Interviewer: The target is a DUF1993 domain-containing protein from Pseudomonadota.

Target sequence: MFCAGWVYNRVFLTSGYVMSISLYAASVPVFQQMLNALSDVLTKAEAYATEKKIQPPALLQARLFPDMLPFTRQVQIAVDFAKGASARLAGVEIPQYDDTETTFAELQALLAKTLAFIGSITPEQVDGKESIEIVLRPGTEKEKRLNGQAYLLSYALPQFFFHVTTAYDLLRHNGVEIGKRDFMGKF

Starting minibinder: EEWYLYGDVEPSDPKAAKEYAKRLIKEEFEYLKKLGKEMFLWIVKRQYEEENISKNAAKYFLKLWAEQ

Structure prediction before any mutation:
């Protein structure tokens, strides 16, 4: 089939396939689920450090290999993608964070303020943004242009999950008693 | 002219973005300088090639190495 109707492109002449997924449902609630799970994982990591008398930097500055960023940066970057994607799709200003966290408590505060921000975004601000143009690194050699759907599904979500997974793996690798249920959180 | 390293969001003011990036580079350099010159250079080159850091960020890493 298709059609110019179909075709010119296949795209479907219609932008809306009957069974499309809400852009909001694929973004803010997904980020919320994983950041809440990460907060619970951090609580377990802190309890583990206390029990084993591990100085917090031994976990918080741990790396999987010297060219991979430490745990604190993995959390900060995951947060960065969650807030950036949510703000860009909603068409609101992206909050600027200092990224200075060095303690469990500071990382929990970072997660809490990020959850508060993305939680203020409504479905109406995001749904319908599938075709808007998102410009990453505007005006630079590395400028990249994506429509809202491609930006979320092919860029922001993969980047976000890379970093939350790396954060999880860093803690698991260092002996924190967490598993896939802890990573997934409540859904 | 561009100053990025890792992550998605930078300060919108170019001067603030540069100072934010330099602070993060200095913090990372304190770790990397302990790895020895060959590993340091390999990591900086790899991060630049993987587009995790900008050209200016890579140059600043190299400047810090030369100044120590």
């Amino acid at each position: 089939m298709f059609c110019a109707g179909w075709v010119y492109n296949r795209v479907f002449l219609t932008s809306g396939y009957v069974m499309s997924i809400s852009l909001y449902a694929a973004s803010v609630p997904v980020f919320q689920q994983m950041l809440n799970a990460l907060s619970d994982v951090l609580t377990k990591a802190e309890a583990y450090a206390t029990e084993k008398k591990i100085q917090p930097p031994a976990l918080l500055q741990a790396r999987l290999f010297p060219d991979m960023l430490p745990f604190t940066r993995q959390v900060q970057i995951a947060v960065d993608f969650a807030k950036g994607a949510s703000a860009r799709l909603a068409g609101v200003e992206i909050p600027q964070y200092d990224d200075t966290e060095t303690t469990f408590a500071e990382l929990q505060a970072l997660l809490a303020k990020t959850l508060a921000f993305i939680g203020s975004i409504t479905p109406e601000q995001v749904d319908g943004k599938e075709s808007i143009e998102i410009v990453l690194r505007p005006g630079t050699e590395k400028e990249k242009r994506l429509n809202g759907q491609a930006y979320l599904l092919s860029y922001a979500l993969p980047q976000f999950f890379f970093h939350v997974t790396t954060a999880y793996d860093l803690l698991r690798h260092n002996g924190v008693e967490i598993g896939k249920r802890d990573f997934m959180g409540k859904f | 002219e561009e100053w990025y390293l890792y992550g998605d969001v930078e300060p919108s003011d170019p001067k603030a973005a540069k100072e934010y990036a330099k602070r993060l580079i200095k913090e990372e350099f304190e770790y990397l300088k302990k790895l020895g010159k060959e590993m340091f250079l390999w990591i900086v080159k790899r991060q630049y090639e993987e587009e995790n850091i900008s050209k200016n960020a890579a140059k600043y890493f190299l400047k810090l190495w030369a100044e120590q």

All structures and binding outcomes here are computed predictions rather than measurements.

What happens with R to N at binder position 46?

Designer: R46, in the second helix, lies against target D67 and forms a salt bridge with it. The calculation strongly disfavors the mutation. Asparagine still hydrogen-bonds to D67, but the charge pair is gone and binder W42 loses contact with target F65. The positive charge probably matters here.

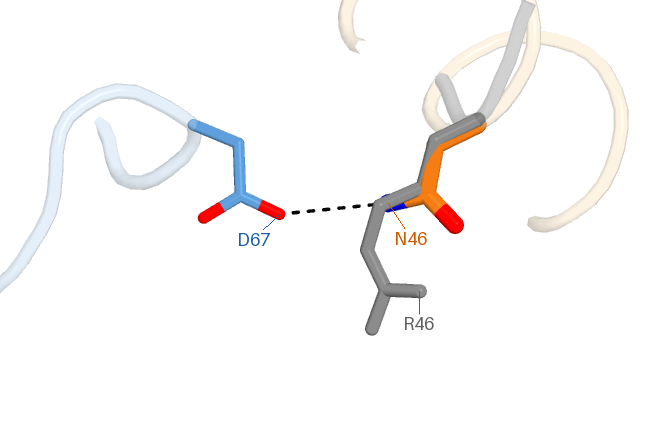
R to N at position 46 beside target D67, with the old side chain gray, the new one orange and the target blue. Throughout, dashed lines are the polar contacts of just the one model drawn; some don't hold up in repeat predictions, and the text doesn't count them.

Interviewer: And E to D at position 10?

Designer: E10, in the binder's opening loop, pairs with target R137. This variant comes out about level, so the parent stays. The shorter acid pairs with target R88 instead and touches I94, while binder V9 loses contact with target D80 and K83. The gains and losses may cancel.

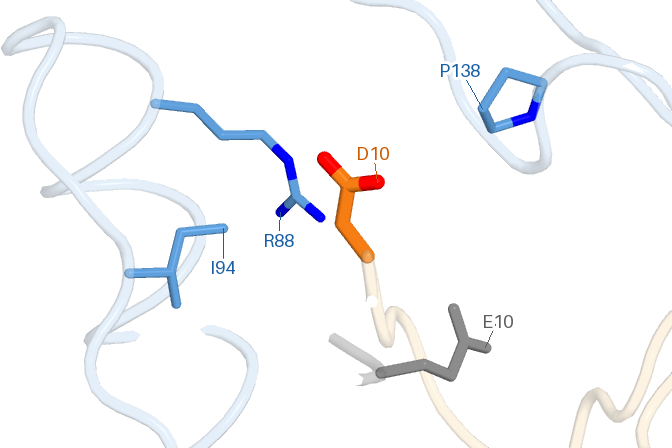
E to D at position 10 near target R88, I94 and P138, with the old binder laid onto the new pose.

Interviewer: What about L to Y at position 35?

Designer: L35, in the first helix, rests on target P66. Tyrosine is disfavored. It rests on the same proline, so the contacts do not explain the drop.

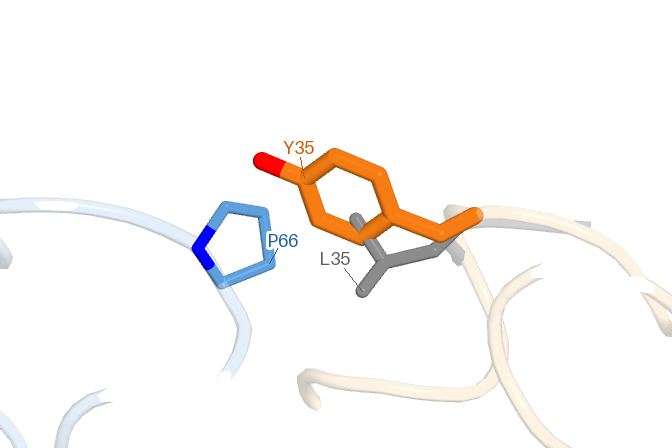
L to Y at position 35 beside target P66.

Interviewer: Suppose E to D at position 28 comes with L to K at position 35?

Designer: Both sit in the first helix, where E28 pairs with target R63 and L35 meets target P66. The pair is heavily disfavored, although both contacts survive. A shorter reach or a charge beside proline's nonpolar ring could be costly, but neither mutation can be singled out.

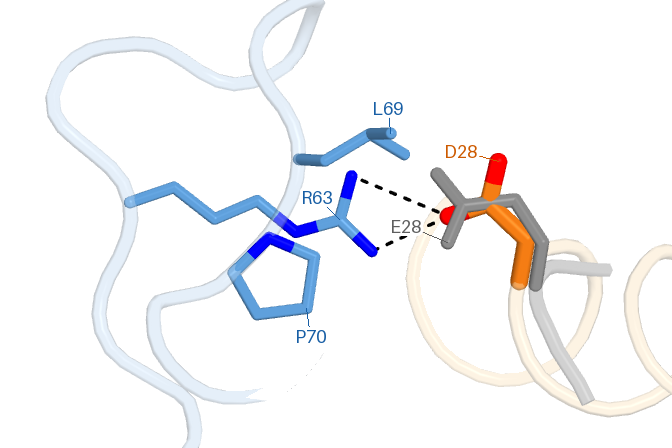
E to D at position 28 near target R63, L69 and P70.

Interviewer: How does R to N at position 23 fare?

Designer: From the first helix, R23 hydrogen-bonds to the backbone of target D98. The calculation disfavors the change. Asparagine makes no lasting target contact, probably because it is too short, and binder W42 also leaves target F65.

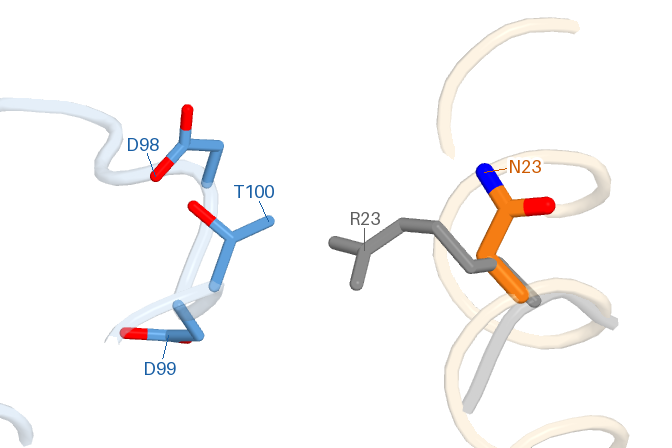
R to N at position 23 near target D98, D99 and T100.

Interviewer: And L to F at position 32?

Designer: L32, also in the first helix, only grazes target P66. This variant is disfavored. Phenylalanine merely brushes target R63 and P66, and such faint contacts give no clear reason for the loss.

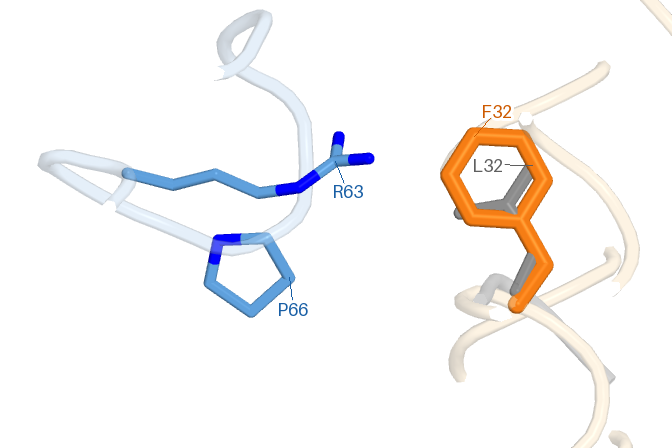
L to F at position 32 near target R63 and P66.

Interviewer: What does D to N at position 8 do?

Designer: Loop residue D8 sits against target D80 and F81, makes backbone hydrogen bonds with D80 and R88, and forms a salt bridge with R88. Asparagine is disfavored by the calculation. It trades those contacts for hydrogen bonds to target R73 and D99. Since the two side chains are similar in size, the charge probably helps hold this position by R88.

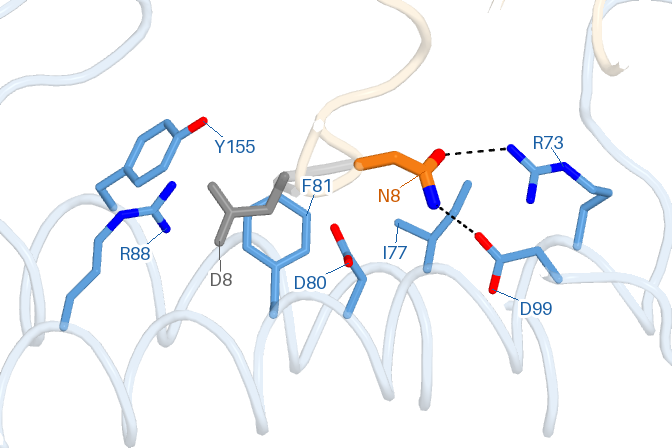
D to N at position 8 among target R73, D80, F81, R88 and D99.

Interviewer: What about E to D at position 2?

Designer: E2, near the start of the loop, touches target T140 and hydrogen-bonds to it. The calculation favors this variant, which becomes the parent. Aspartate stays against T140 and replaces the hydrogen bond with a salt bridge to target R137, a plausible source of the gain.

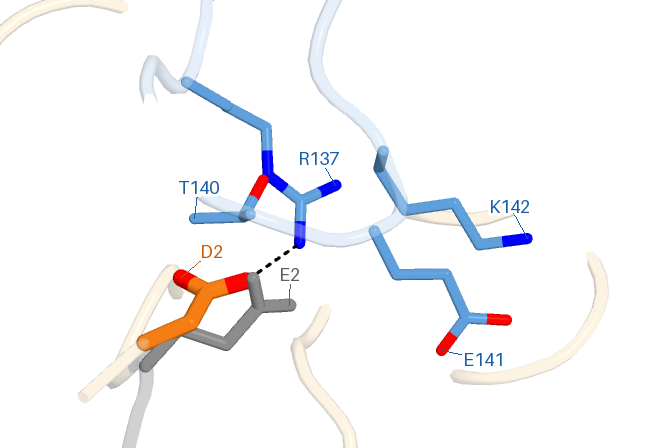
E to D at position 2 near target R137, T140, E141 and K142.

Interviewer: And Y to L at position 4 together with D to E at position 8?

Designer: In the loop, Y4 lies against target R137, while D8 engages target D80, F81 and R88. The combination is disfavored. Leucine still touches R137, but glutamate pairs with target R73 instead. The longer acid may fit the R88 site poorly, though losing the aromatic ring could also contribute.

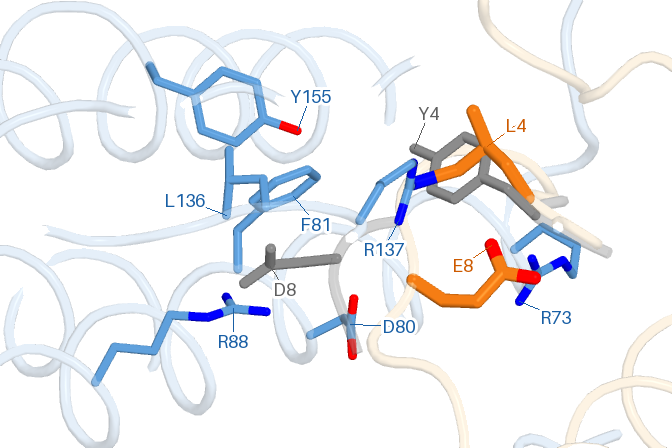
Y to L at position 4 and D to E at position 8, with target R73, D80, F81, R88 and R137.

Interviewer: How about E to G at position 51?

Designer: E51, in a loop after the second helix, touches target K142 and forms a salt bridge with it. Glycine is disfavored. It scarcely reaches K142, and binder D2 loses its bridge to target R137 and sits near the like-charged target E141. Losing those charge pairs probably outweighs the new contacts made by binder Y4 and G7.

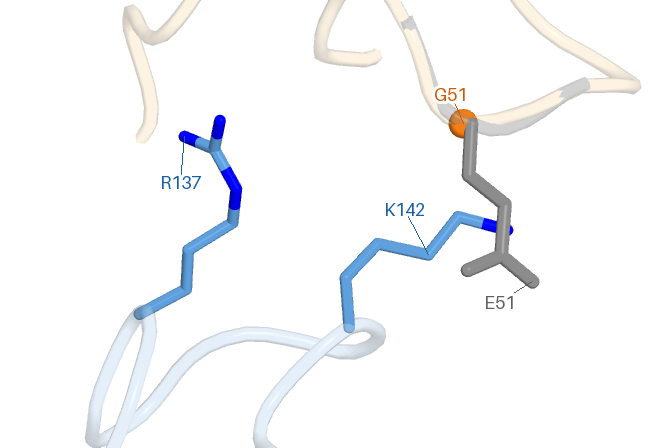
E to G at position 51 with target R137 and K142.

Interviewer: What comes of Y to D at position 4 plus R to G at position 46?

Designer: Y4 leans on target R137, and R46 pairs with target D67. The calculation strongly disfavors this variant. Binder D4 gains a salt bridge to R137, but G46 has no stable target contact, and binder D2 and E51 lose their bridges. Glycine can also weaken a helix. The earlier result at position 46 makes it a suspect, but this variant cannot separate the two mutations.

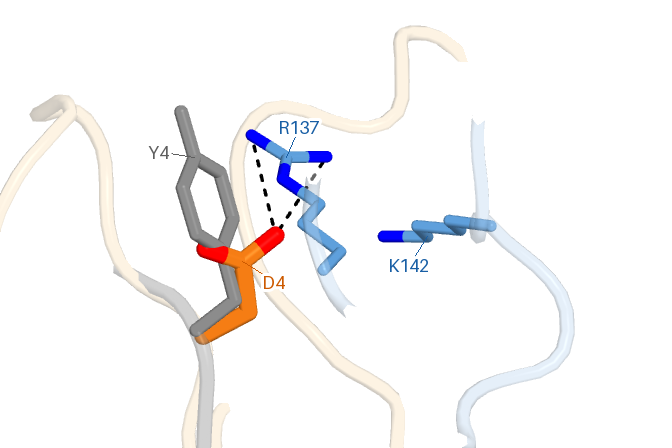
Y to D at position 4 near target R137 and K142.

Interviewer: And E to Y at position 28?

Designer: E28 makes the salt bridge to target R63. Tyrosine is disfavored. It lies against target R63 and L69 and hydrogen-bonds to the backbone of P66, while binder D2 loses its bridge to target R137. The added contacts apparently do not repay the lost charge pairing.

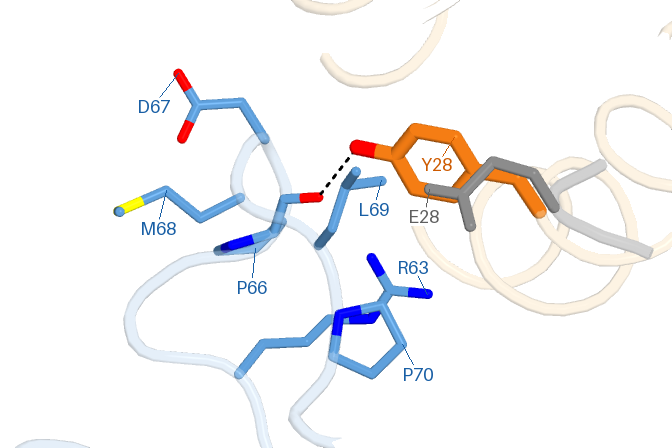
E to Y at position 28 among target R63, P66 and L69.

Interviewer: What about G to F at position 7 with E to G at position 51?

Designer: Loop residue G7 only skims target I77, D80 and F81, and E51 pairs with target K142. This variant is favored by the calculation, and both mutations pass into the new parent. Phenylalanine settles against target R73, Q76, I77, D80 and D99, with a backbone hydrogen bond to R137. G51 hardly meets K142. Binder D8 gains a hydrogen bond to target Y155, and binder E10 replaces D2 as the salt-bridge partner of R137.

Because the mutation at position 51 is disfavored alone in the same parent, the gain points to F7. Its ring probably covers a helical surface that glycine leaves open.

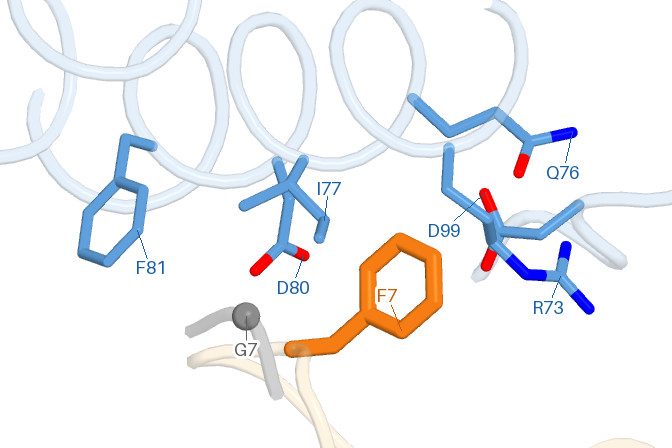
G to F at position 7 among target R73, Q76, I77, D80, F81 and D99.

Interviewer: How do D to E at position 2 and V to S at position 9 fare together?

Designer: D2 now touches target T140 and hydrogen-bonds to the backbone of E141. V9, further along the loop, contacts target D80 and I94, with a backbone hydrogen bond to D80. The calculation shows no real preference, so the parent stays. Glutamate keeps the T140 contact. Serine still touches I94 and adds hydrogen bonds to target D80 and Q96, which may only replace bonds to water.

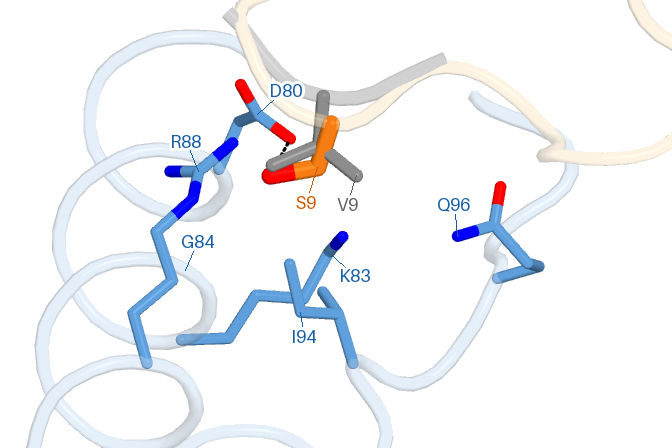
V to S at position 9 near target D80, I94 and Q96.

Interviewer: And D to E at position 2 alone?

Designer: D2 starts from the same contacts with target T140 and E141. The result is essentially unchanged, and the parent is kept. Glutamate retains only the T140 contact. Aspartate's earlier advantage may depend on its bridge to target R137, which this parent lacks.

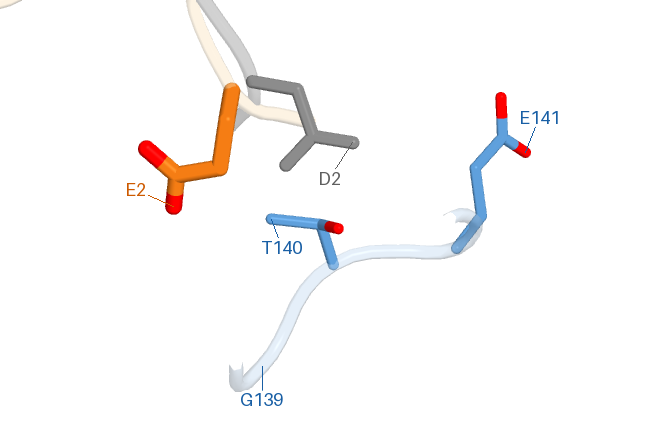
D to E at position 2 near target G139, T140 and E141.

Interviewer: Which design is best overall?

Designer: The one carrying E to D at position 2, G to F at position 7 and E to G at position 51. It is strongly favored over the start, and its interface is predicted with confidence.

Its sequence is: EDWYLYFDVEPSDPKAAKEYAKRLIKEEFEYLKKLGKEMFLWIVKRQYEEGNISKNAAKYFLKLWAEQ

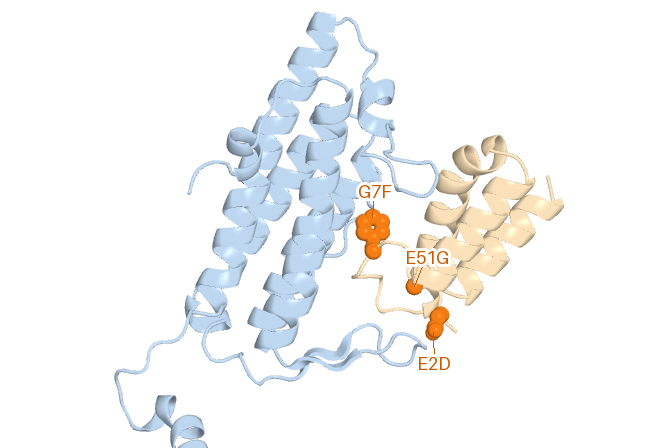
The final complex, with the target pale blue, the binder pale orange and the changes at positions 2, 7 and 51 as orange spheres.

Interviewer: So what does this target want from a binder?

Designer: In the binder's loop, the predictions favor phenylalanine at position 7, against the target helix around I77, and aspartate at 8, facing target R88. They also appear to favor an acid near target R137, supplied by position 2 or 10. Once F7 and G51 are present, either acid serves at position 2.

Along the binder's helices, they favor long charged side chains: arginine at 46 for target D67, glutamate at 28 for target R63, and arginine at 23 to reach the backbone of target D98. Binder Y31, W42 and I43 cover the target patch around P66, though no variant tests them.

The predictions argue against giving up those charges, placing aromatic rings at 32 or 35, or removing the acid at 51 on its own. Extra hydrogen bonds or contacts are no guarantee of better predicted binding, especially when they cost a salt bridge.